Editing a nanobody against shikimate kinase

The target is shikimate kinase from Pseudomonadota, an enzyme of the pathway that makes aromatic amino acids. Its site combines loops, strands and helices, with hydrophobic side chains beside polar and basic ones.

Target sequence: MLIYFIGPGGAGKTTTAKILSAQFGFDYYDLDEYFMQREGDIAQYIIQNGYKKYAVRNIQLFMQLQRKYDLNKIMIIVCSSGFMTYPDDTDQDYIKIKDEIENHIFTFLMLPSLVLEKCVQEIVVRQMSRAYLNPVLTKEELKIRQRFKLYSSLRCQVILTNQIPDQVAANVKKILDRLNKG

Starting nanobody: QVQLVESGGSLVQPGGSLRLSCAASGRTFRIRNMGWFRQAPGKEREFVAAISVIIGVANYADSAKGRFTLSRDNTKNTVYLQMNSLKPDDTAVYYCAASVSVLFDPDEGDDSYWGQGTQVTVSS

Here is the predicted structure of the unmutated complex.
């Protein structure tokens, strides 16, 4: 059983994967950790190489993680926050991978709320605390809204993360059990 | 097009109970989430509860947790909001909402549909 966690950063995707691993013996891989082990710090990589080269490399590393999947295992891949939001022409394999993830029955979009404005506010507030000396928020807010609109269009299962981590993990397990029996 | 018809709004005493219902019609196969928002006089419309149509997981605002229960009748495209231990602060117009995408947009974006509202009044 191969499982994907997608959605915004800081939502508890990795925390949920760790709890499921500890409780049920699932394997998990965090794509950002996998990238940093091989290529170093992501922010520095993007500064040096640009976002497109980062995205291409991240897609390649995602495919390497997929090849680790064994049919006798339960494995979670925690995707990077932007992984479902790259331009369609980023890489020759990207459209196929994105489509596979979106239509996979064990893909979970992890979101802090079902209300768009609350999702945007959570990210904008986080960035405001860092950008106090640079108050140009309109452009960044628009980018955040566009990303959440892309998430909102995906046809995969949704898990809300506005609960304690153990309850979030329990909700994932309940849905896995329901889908695996159907 | 999706149409939403609410019912069940009433005058009730504090501590009382009330059940709201919302039936969806039209292109209901497009609906991803259904739920309830409310608006008290002079306040902005606020989230109360929503349920995923596919997986049946309900989510609640803090003001509703422990007192309100959202459920769905899978065969009728209908959601119910059971409201218990009602307080005067729960007095509002309650709006049914449906989203054809994951997220609700309170500014009436292209992907959200709204009912006409039903009045709930909690007063002695």
């Amino acid at each position: 059983m191969l499982i994907y966690f997608i959605g915004p950063g800081g939502a508890g995707k990795t925390t949920t994967a760790k709890i499921l691993s500890a409780q049920f013996g699932f394997d998990y891989y965090d794509l950002d950790e996998y990238f940093m082990q091989r290529e170093g710090d992501i922010a520095q990589y993007i500064i040096q190489n640009g976002y497109k080269k980062y995205a291409v490399r991240n897609i390649q590393l995602f495919m390497q993680l997929q090849r680790k999947y064994d049919l006798n295992k339960i494995m979670i891949i925690v995707c990077s926050s932007g992984f479902m939001t790259y331009p369609d022409d980023t890489d020759q394999d990207y459209i196929k991978i994105k489509d596979e993830i979106e239509n996979h029955i064990f893909t979970f979009l992890m979101l802090p709320s079902l209300v768009l404005e609350k999702c945007v506010q959570e990210i904008v507030v986080r960035q405001m605390s860092r950008a106090y000396l640079n108050p140009v928020l309109t452009k960044e807010e628009l980018k955040i809204r566009q990303r959440f609109k892309l998430y909102s269009s995906l046809r995969c299962q949704v898990i809300l993360t506005n609960q304690i981590p153990d309850q979030v993990a329990a909700n994932v397990k309940k849905i896995l059990d329901r889908l695996n029996k159907g | 097009q999706v149409q939403l018809v609410e019912s069940g709004g009433s005058l009730v005493q504090p501590g009382g109970s009330l059940r709201l219902s919302c039936a969806a019609s039209g292109r209901t196969f497009r609906i991803r989430n259904m739920g309830w928002f409310r608006q008290a006089p002079g306040k902005e419309r606020e989230f109360v509860a929503a349920i995923s149509v596919i997986i049946g997981v309900a989510n609640y605002a803090d003001s509703a947790k422990g007192r309100f229960t959202l459920s769905r009748d899978n065969t009728k495209n209908t959601v119910y909001l059971q409201m218990n231990s009602l307080k005067p602060d729960d007095t509002a117009v309650y709006y049914c909402a449906a989203s054809v995408s994951v997220l609700f947009d309170p500014d009436e974006g292209d992907d959200s549909y709204w009912g006409q509202g039903t009045q709930v009044t909690v007063s002695s």

Nothing here is measured: all structures and changes in binding are computed. Numbering is sequential along each chain and follows no antibody scheme.

At the start, binder residues 101 to 105, in the CDR3 loop, lie against target Leu114, Leu116, Phe148, Ser152 and Val158, with further contacts from CDR1, CDR2 and the framework. Every edit is made to the best binder so far, called the baseline.

Design 1. With Val102Ile/Leu103Met/Phe104Ile in CDR3, predicted binding is weaker. The original trio hydrogen-bonds through its backbone to target Ser152, Leu114 and Leu116. The edited binder cannot be placed reliably, so its contacts are unknown, and the starting design remains the baseline.

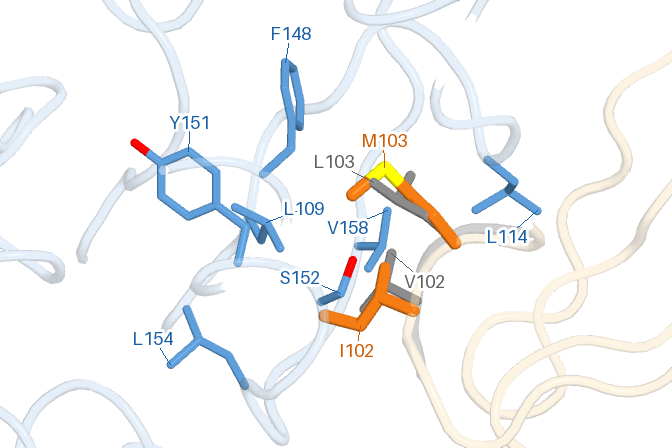
Leu103Met and Val102Ile, with old side chains gray and new ones orange, near target Leu114, Phe148 and Ser152 in blue. The close-ups each come from a single predicted structure, whose polar contacts are dashed; the discussion ignores those that don't recur across predictions.

Design 2. Asn33Phe, in CDR1, makes computed binding go up. Asparagine rests against target Leu114, whereas phenylalanine also reaches Val158. The ring probably helps by covering more of this hydrophobic patch. The edit is carried forward.

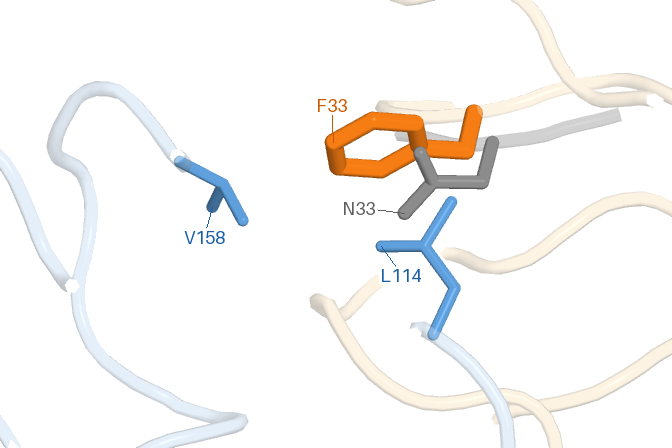
Asn33Phe beside target Leu114 and Val158.

Design 3. Ser101Asp/Phe104Leu, in CDR3, gives much weaker predicted binding and is dropped. In the baseline, binder Ser101 hydrogen-bonds to target Ser152, and binder Phe104 pairs its backbone with target Leu114 and Leu116. No dependable complex emerges afterward. Partly burying aspartate's charge could be costly, but neither edit is tested alone.

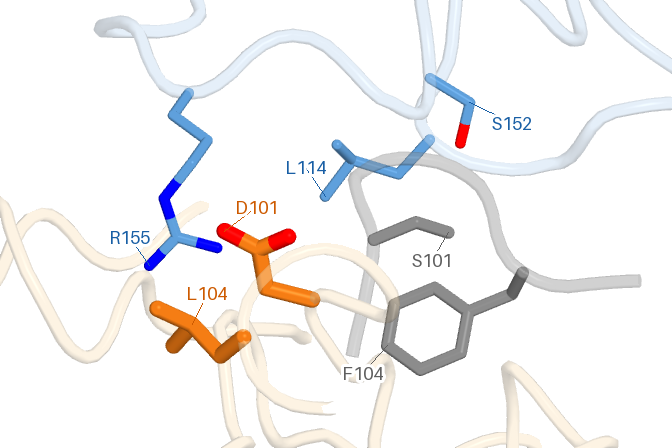
Phe104Leu and Ser101Asp overlaid on the earlier pose, with target Leu114, Ser152 and Arg155.

Design 4. With Val53Trp/Ile55Asn in CDR2, predicted binding is stronger. Binder position 53 has no lasting target contact before or after. At 55, packing against target Gln157 becomes a hydrogen bond, while the backbone bond to target Arg178 persists. An amide plausibly suits this polar neighbour, although tryptophan may contribute indirectly. Both edits join the baseline.

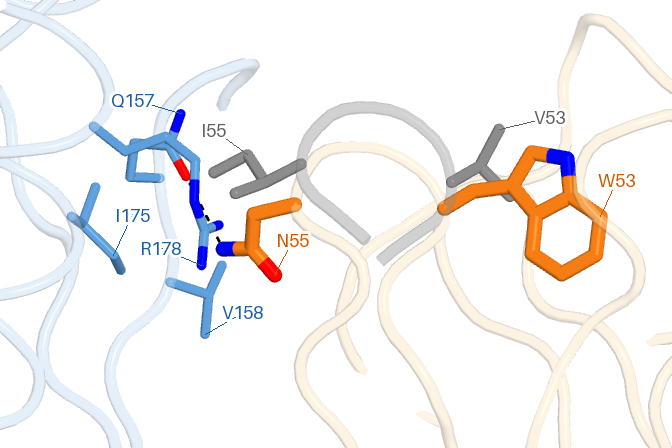
Ile55Asn and Val53Trp, with target Gln157, Val158 and Arg178.

Design 5. Arg32His/Ile54Trp, spanning CDR1 and CDR2, sends computed binding sharply down. Binder Arg32 hydrogen-bonds to the target backbone at Leu154 and Cys156 and lies against Arg155, while binder Ile54 only grazes target Gln157. Histidine may be too short to replace those bonds, but the new arrangement is uncertain and tryptophan could also matter. The baseline stands.

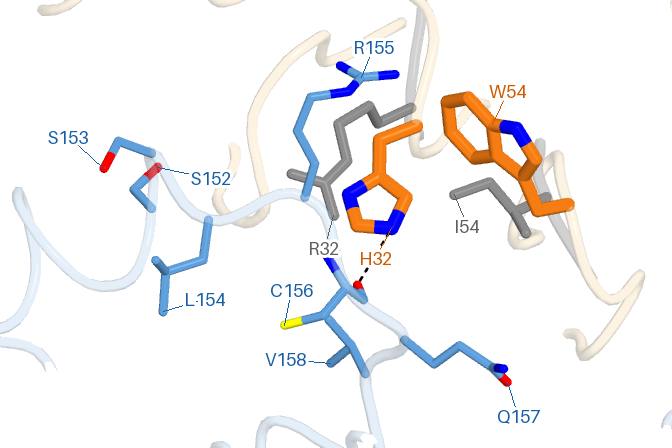
Arg32His and Ile54Trp, with target Leu154, Arg155, Cys156 and Gln157.

Design 6. For Phe33Thr/Val102Ile, in CDR1 and CDR3, computed binding goes up. Threonine keeps target Leu114 but gives up Val158, and isoleucine retains valine's contacts with target Ser152 and Val158. Elsewhere, binder Ala50 and Val57 gain packing against target Leu114 and Leu160, respectively, and binder Asn55 bonds to the target's Val158 backbone. The binder loses hydrogen bonds from Arg32 to target Cys156 and from Ser101 to target Ser152, plus Phe37's contact with target Val115. The gain may reflect a resettling of the whole interface. Both edits are kept.

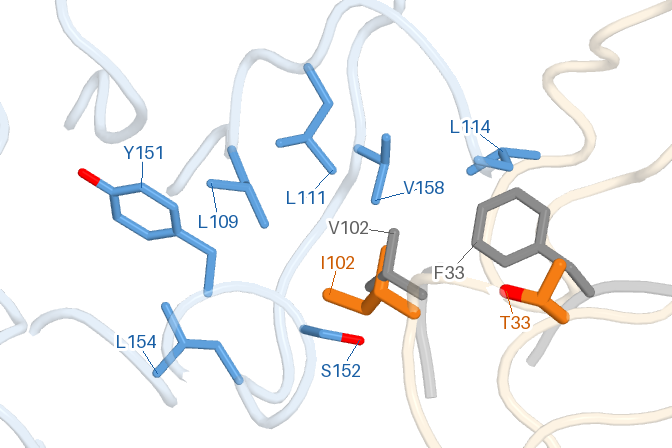
Val102Ile and Phe33Thr, with target Leu114, Ser152 and Val158.

Design 7. Arg32Glu/Asn55Glu, in CDR1 and CDR2, leaves predicted binding far weaker. Binder position 32 loses all steady contact, including bonds to the target backbone at Ser153 and Leu154. Position 55 trades its hydrogen bonds for simple packing against target Gln157. Glutamate might seem suited to nearby target Arg155, but its side chain cannot donate hydrogen bonds to backbone carbonyls, which may matter more than charge. Neither edit is kept.

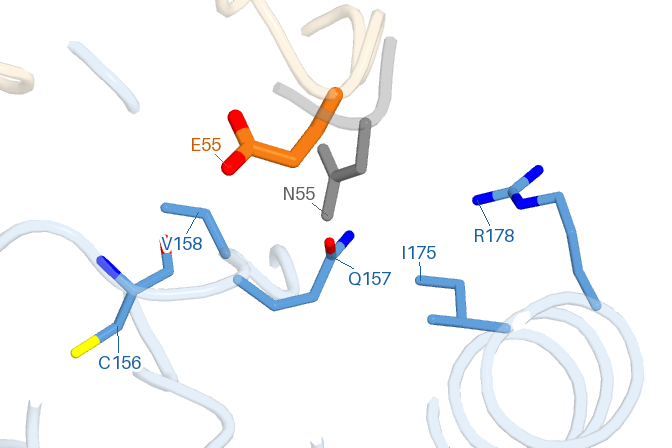
Asn55Glu, with target Gln157, Val158 and Arg178.

Design 8. With Leu103Lys in CDR3, computed binding goes steeply down. The leucine sits in a largely hydrophobic pocket formed by target Leu111, Leu114, Leu116, Cys119, Phe148 and Ser152. The lysine version finds no convincing placement, probably because burying a charge there is expensive. Leucine stays.

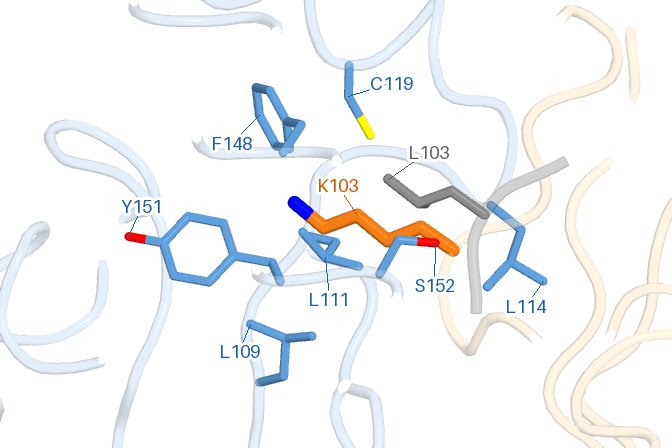
Leu103Lys overlaid on the earlier pose, with target Leu111, Leu114, Cys119 and Phe148.

Design 9. Arg32Glu/Ser52Thr/Leu103Phe, one edit in each CDR, makes predicted binding much weaker. It replaces the backbone-bonding arginine, a serine that just brushes target Leu114, and the pocket leucine. Phenylalanine might crowd the pocket, but with no trustworthy pose the cause remains open. The baseline is unchanged.

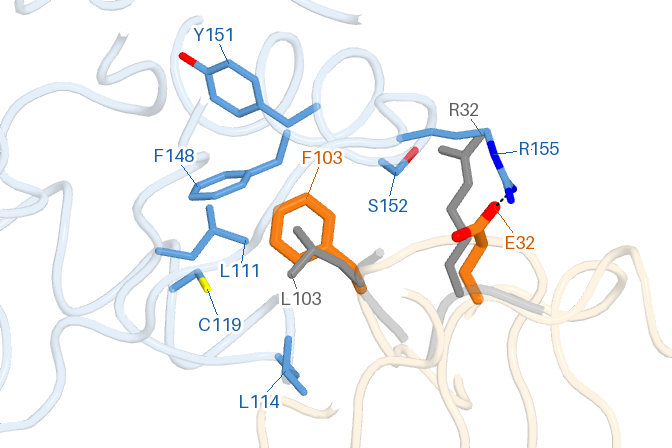
Leu103Phe and Arg32Glu, with target Leu114, Phe148 and Arg155.

Design 10. After Arg32Tyr/Asn59Thr, in CDR1 and CDR2, computed binding goes down a long way. Besides the arginine, this removes an asparagine that hydrogen-bonds to target Ser113 and the Leu114 backbone and lies against Leu160. The new contacts are unresolved, though losing either set of bonds could hurt. Both edits are discarded.

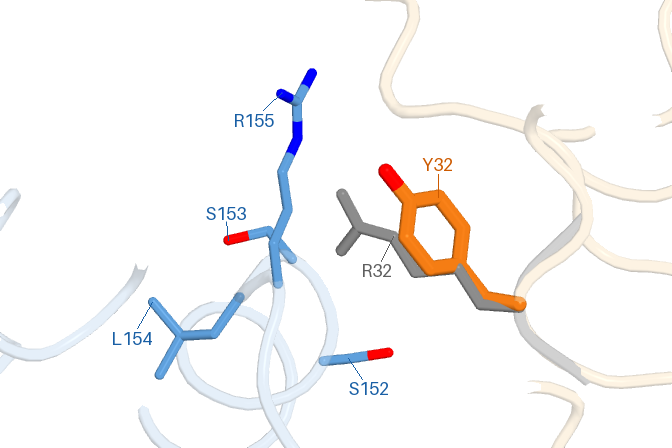
Arg32Tyr overlaid on the earlier pose, with target Ser153, Leu154 and Arg155.

Design 11. Ala58Thr/Ser101Asn/Phe104Leu, in CDR2 and CDR3, yields stronger predicted binding. Binder position 58 still skims target Leu160, 101 still rests on Ser152, and 104 keeps its backbone bonds to Leu114 and Leu116. These contacts do not explain the gain. Leucine at 104 is evidently acceptable here, which casts suspicion on the aspartate in design 3, although the baseline differs. All three edits are carried forward.

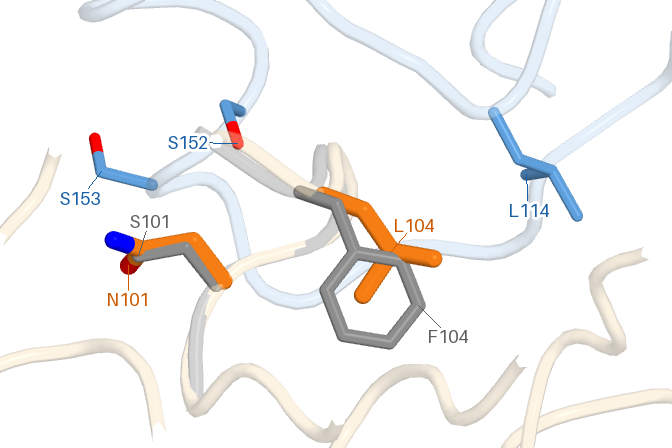
Phe104Leu and Ser101Asn, with target Leu114, Ser152 and Ser153.

Design 12. With Ile51Glu/Leu103Met, in CDR2 and CDR3, predicted binding is about the same. Binder position 51 remains in marginal contact with target Leu114. Methionine keeps the pocket contacts and adds target Val115, while binder Ser52 and Ile102 pick up target Leu114 and Leu109, respectively. Extra contacts bring no clear advantage, and the baseline stays.

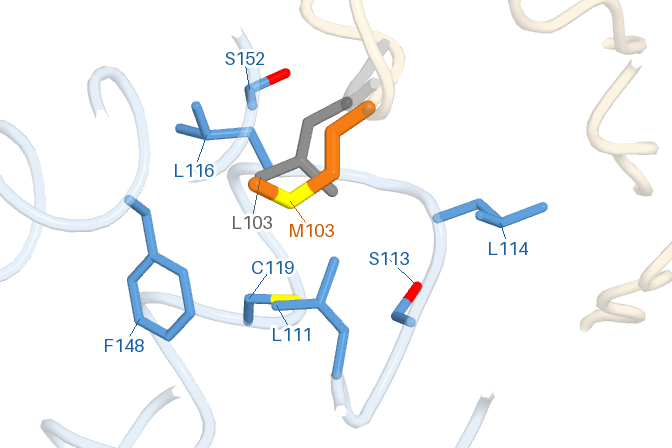
Leu103Met, with target Leu111, Leu114, Leu116 and Phe148.

Design 13. Asn101Ile/Leu104Val, in CDR3, takes computed binding far down and is rejected. The old residues pack against target Ser152 and pair with the backbone of Leu114 and Leu116, but the new ones cannot be located with confidence. Both replacements branch at the beta carbon, next to the backbone, which might disturb the loop's shape.

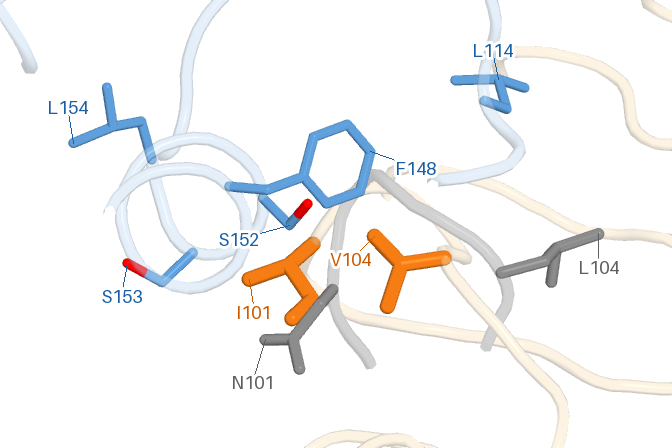
Leu104Val and Asn101Ile, with target Leu114, Ser152 and Ser153.

Design 14. For Asn101Leu/Ile102Val, in CDR3, predicted binding is weaker. Leucine touches target Ser153 as well as Ser152, and valine preserves isoleucine's contacts, but binder Ile54 loses its packing against target Gln157. That loss, or a greasy side chain beside two serines, may be responsible. The baseline holds.

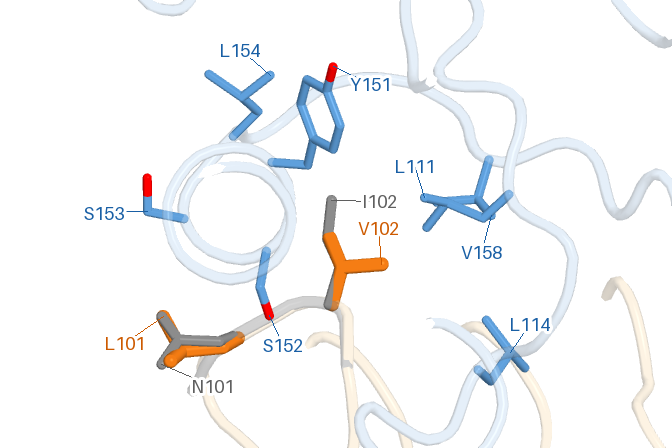
Ile102Val and Asn101Leu, with target Ser152, Ser153 and Val158.

Design 15. Val57Pro/Leu104Val, in CDR2 and CDR3, gives far weaker predicted binding. Proline still meets target Leu160, valine keeps the backbone bonds to target Leu114 and Leu116, and binder Ser52 gains packing against target Leu114. The contacts offer no explanation, although either edit could strain its loop. Neither is adopted.

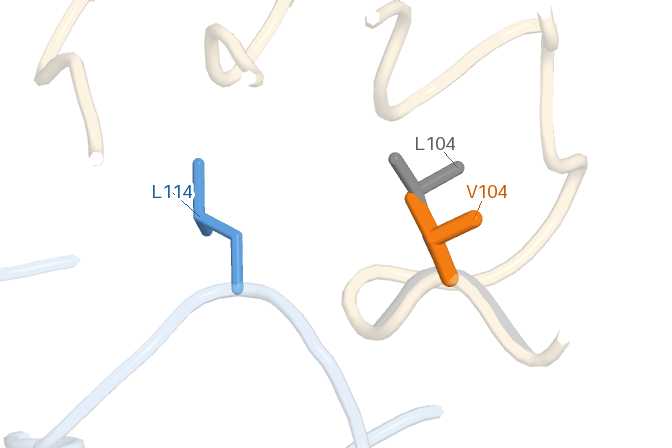
Leu104Val beside target Leu114.

The best binder overall is design 11, with much stronger predicted binding than the start. It carries Asn33Thr/Val53Trp/Ile55Asn/Ala58Thr/Ser101Asn/Val102Ile/Phe104Leu.

Final sequence: QVQLVESGGSLVQPGGSLRLSCAASGRTFRIRTMGWFRQAPGKEREFVAAISWINGVTNYADSAKGRFTLSRDNTKNTVYLQMNSLKPDDTAVYYCAASVNILLDPDEGDDSYWGQGTQVTVSS

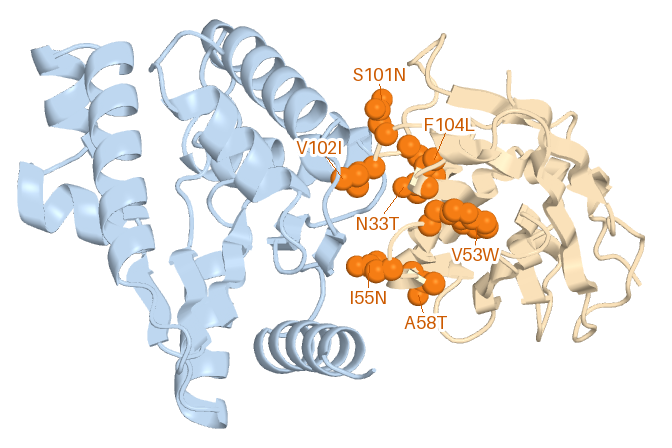
The whole final complex, with the target pale blue, the binder pale orange and side chains that differ from the start as orange spheres.

Against this target, the predictions favor a CDR3 that hydrogen-bonds through its backbone at 102 to 104 and fills the pocket with a flexible hydrophobic side chain at 103: leucine, or apparently methionine. Beside it, the favored combination is a neutral polar Asn101 with aliphatic Ile102 and Leu104. Binder Arg32, Asn55 and Asn59 supply hydrogen bonds to the target backbone, while binder Thr33, Ala50 and Val57 cover target Leu114 and Leu160 with modest side chains.

The clearest thing to avoid is lysine at 103. The predictions also disfavor designs that replace Arg32 or Asn59, or that put glutamate at 55, proline at 57, an acidic or greasy residue at 101, or a beta-branched one at 104. These cautions are less certain, because each rests on edits made in combination.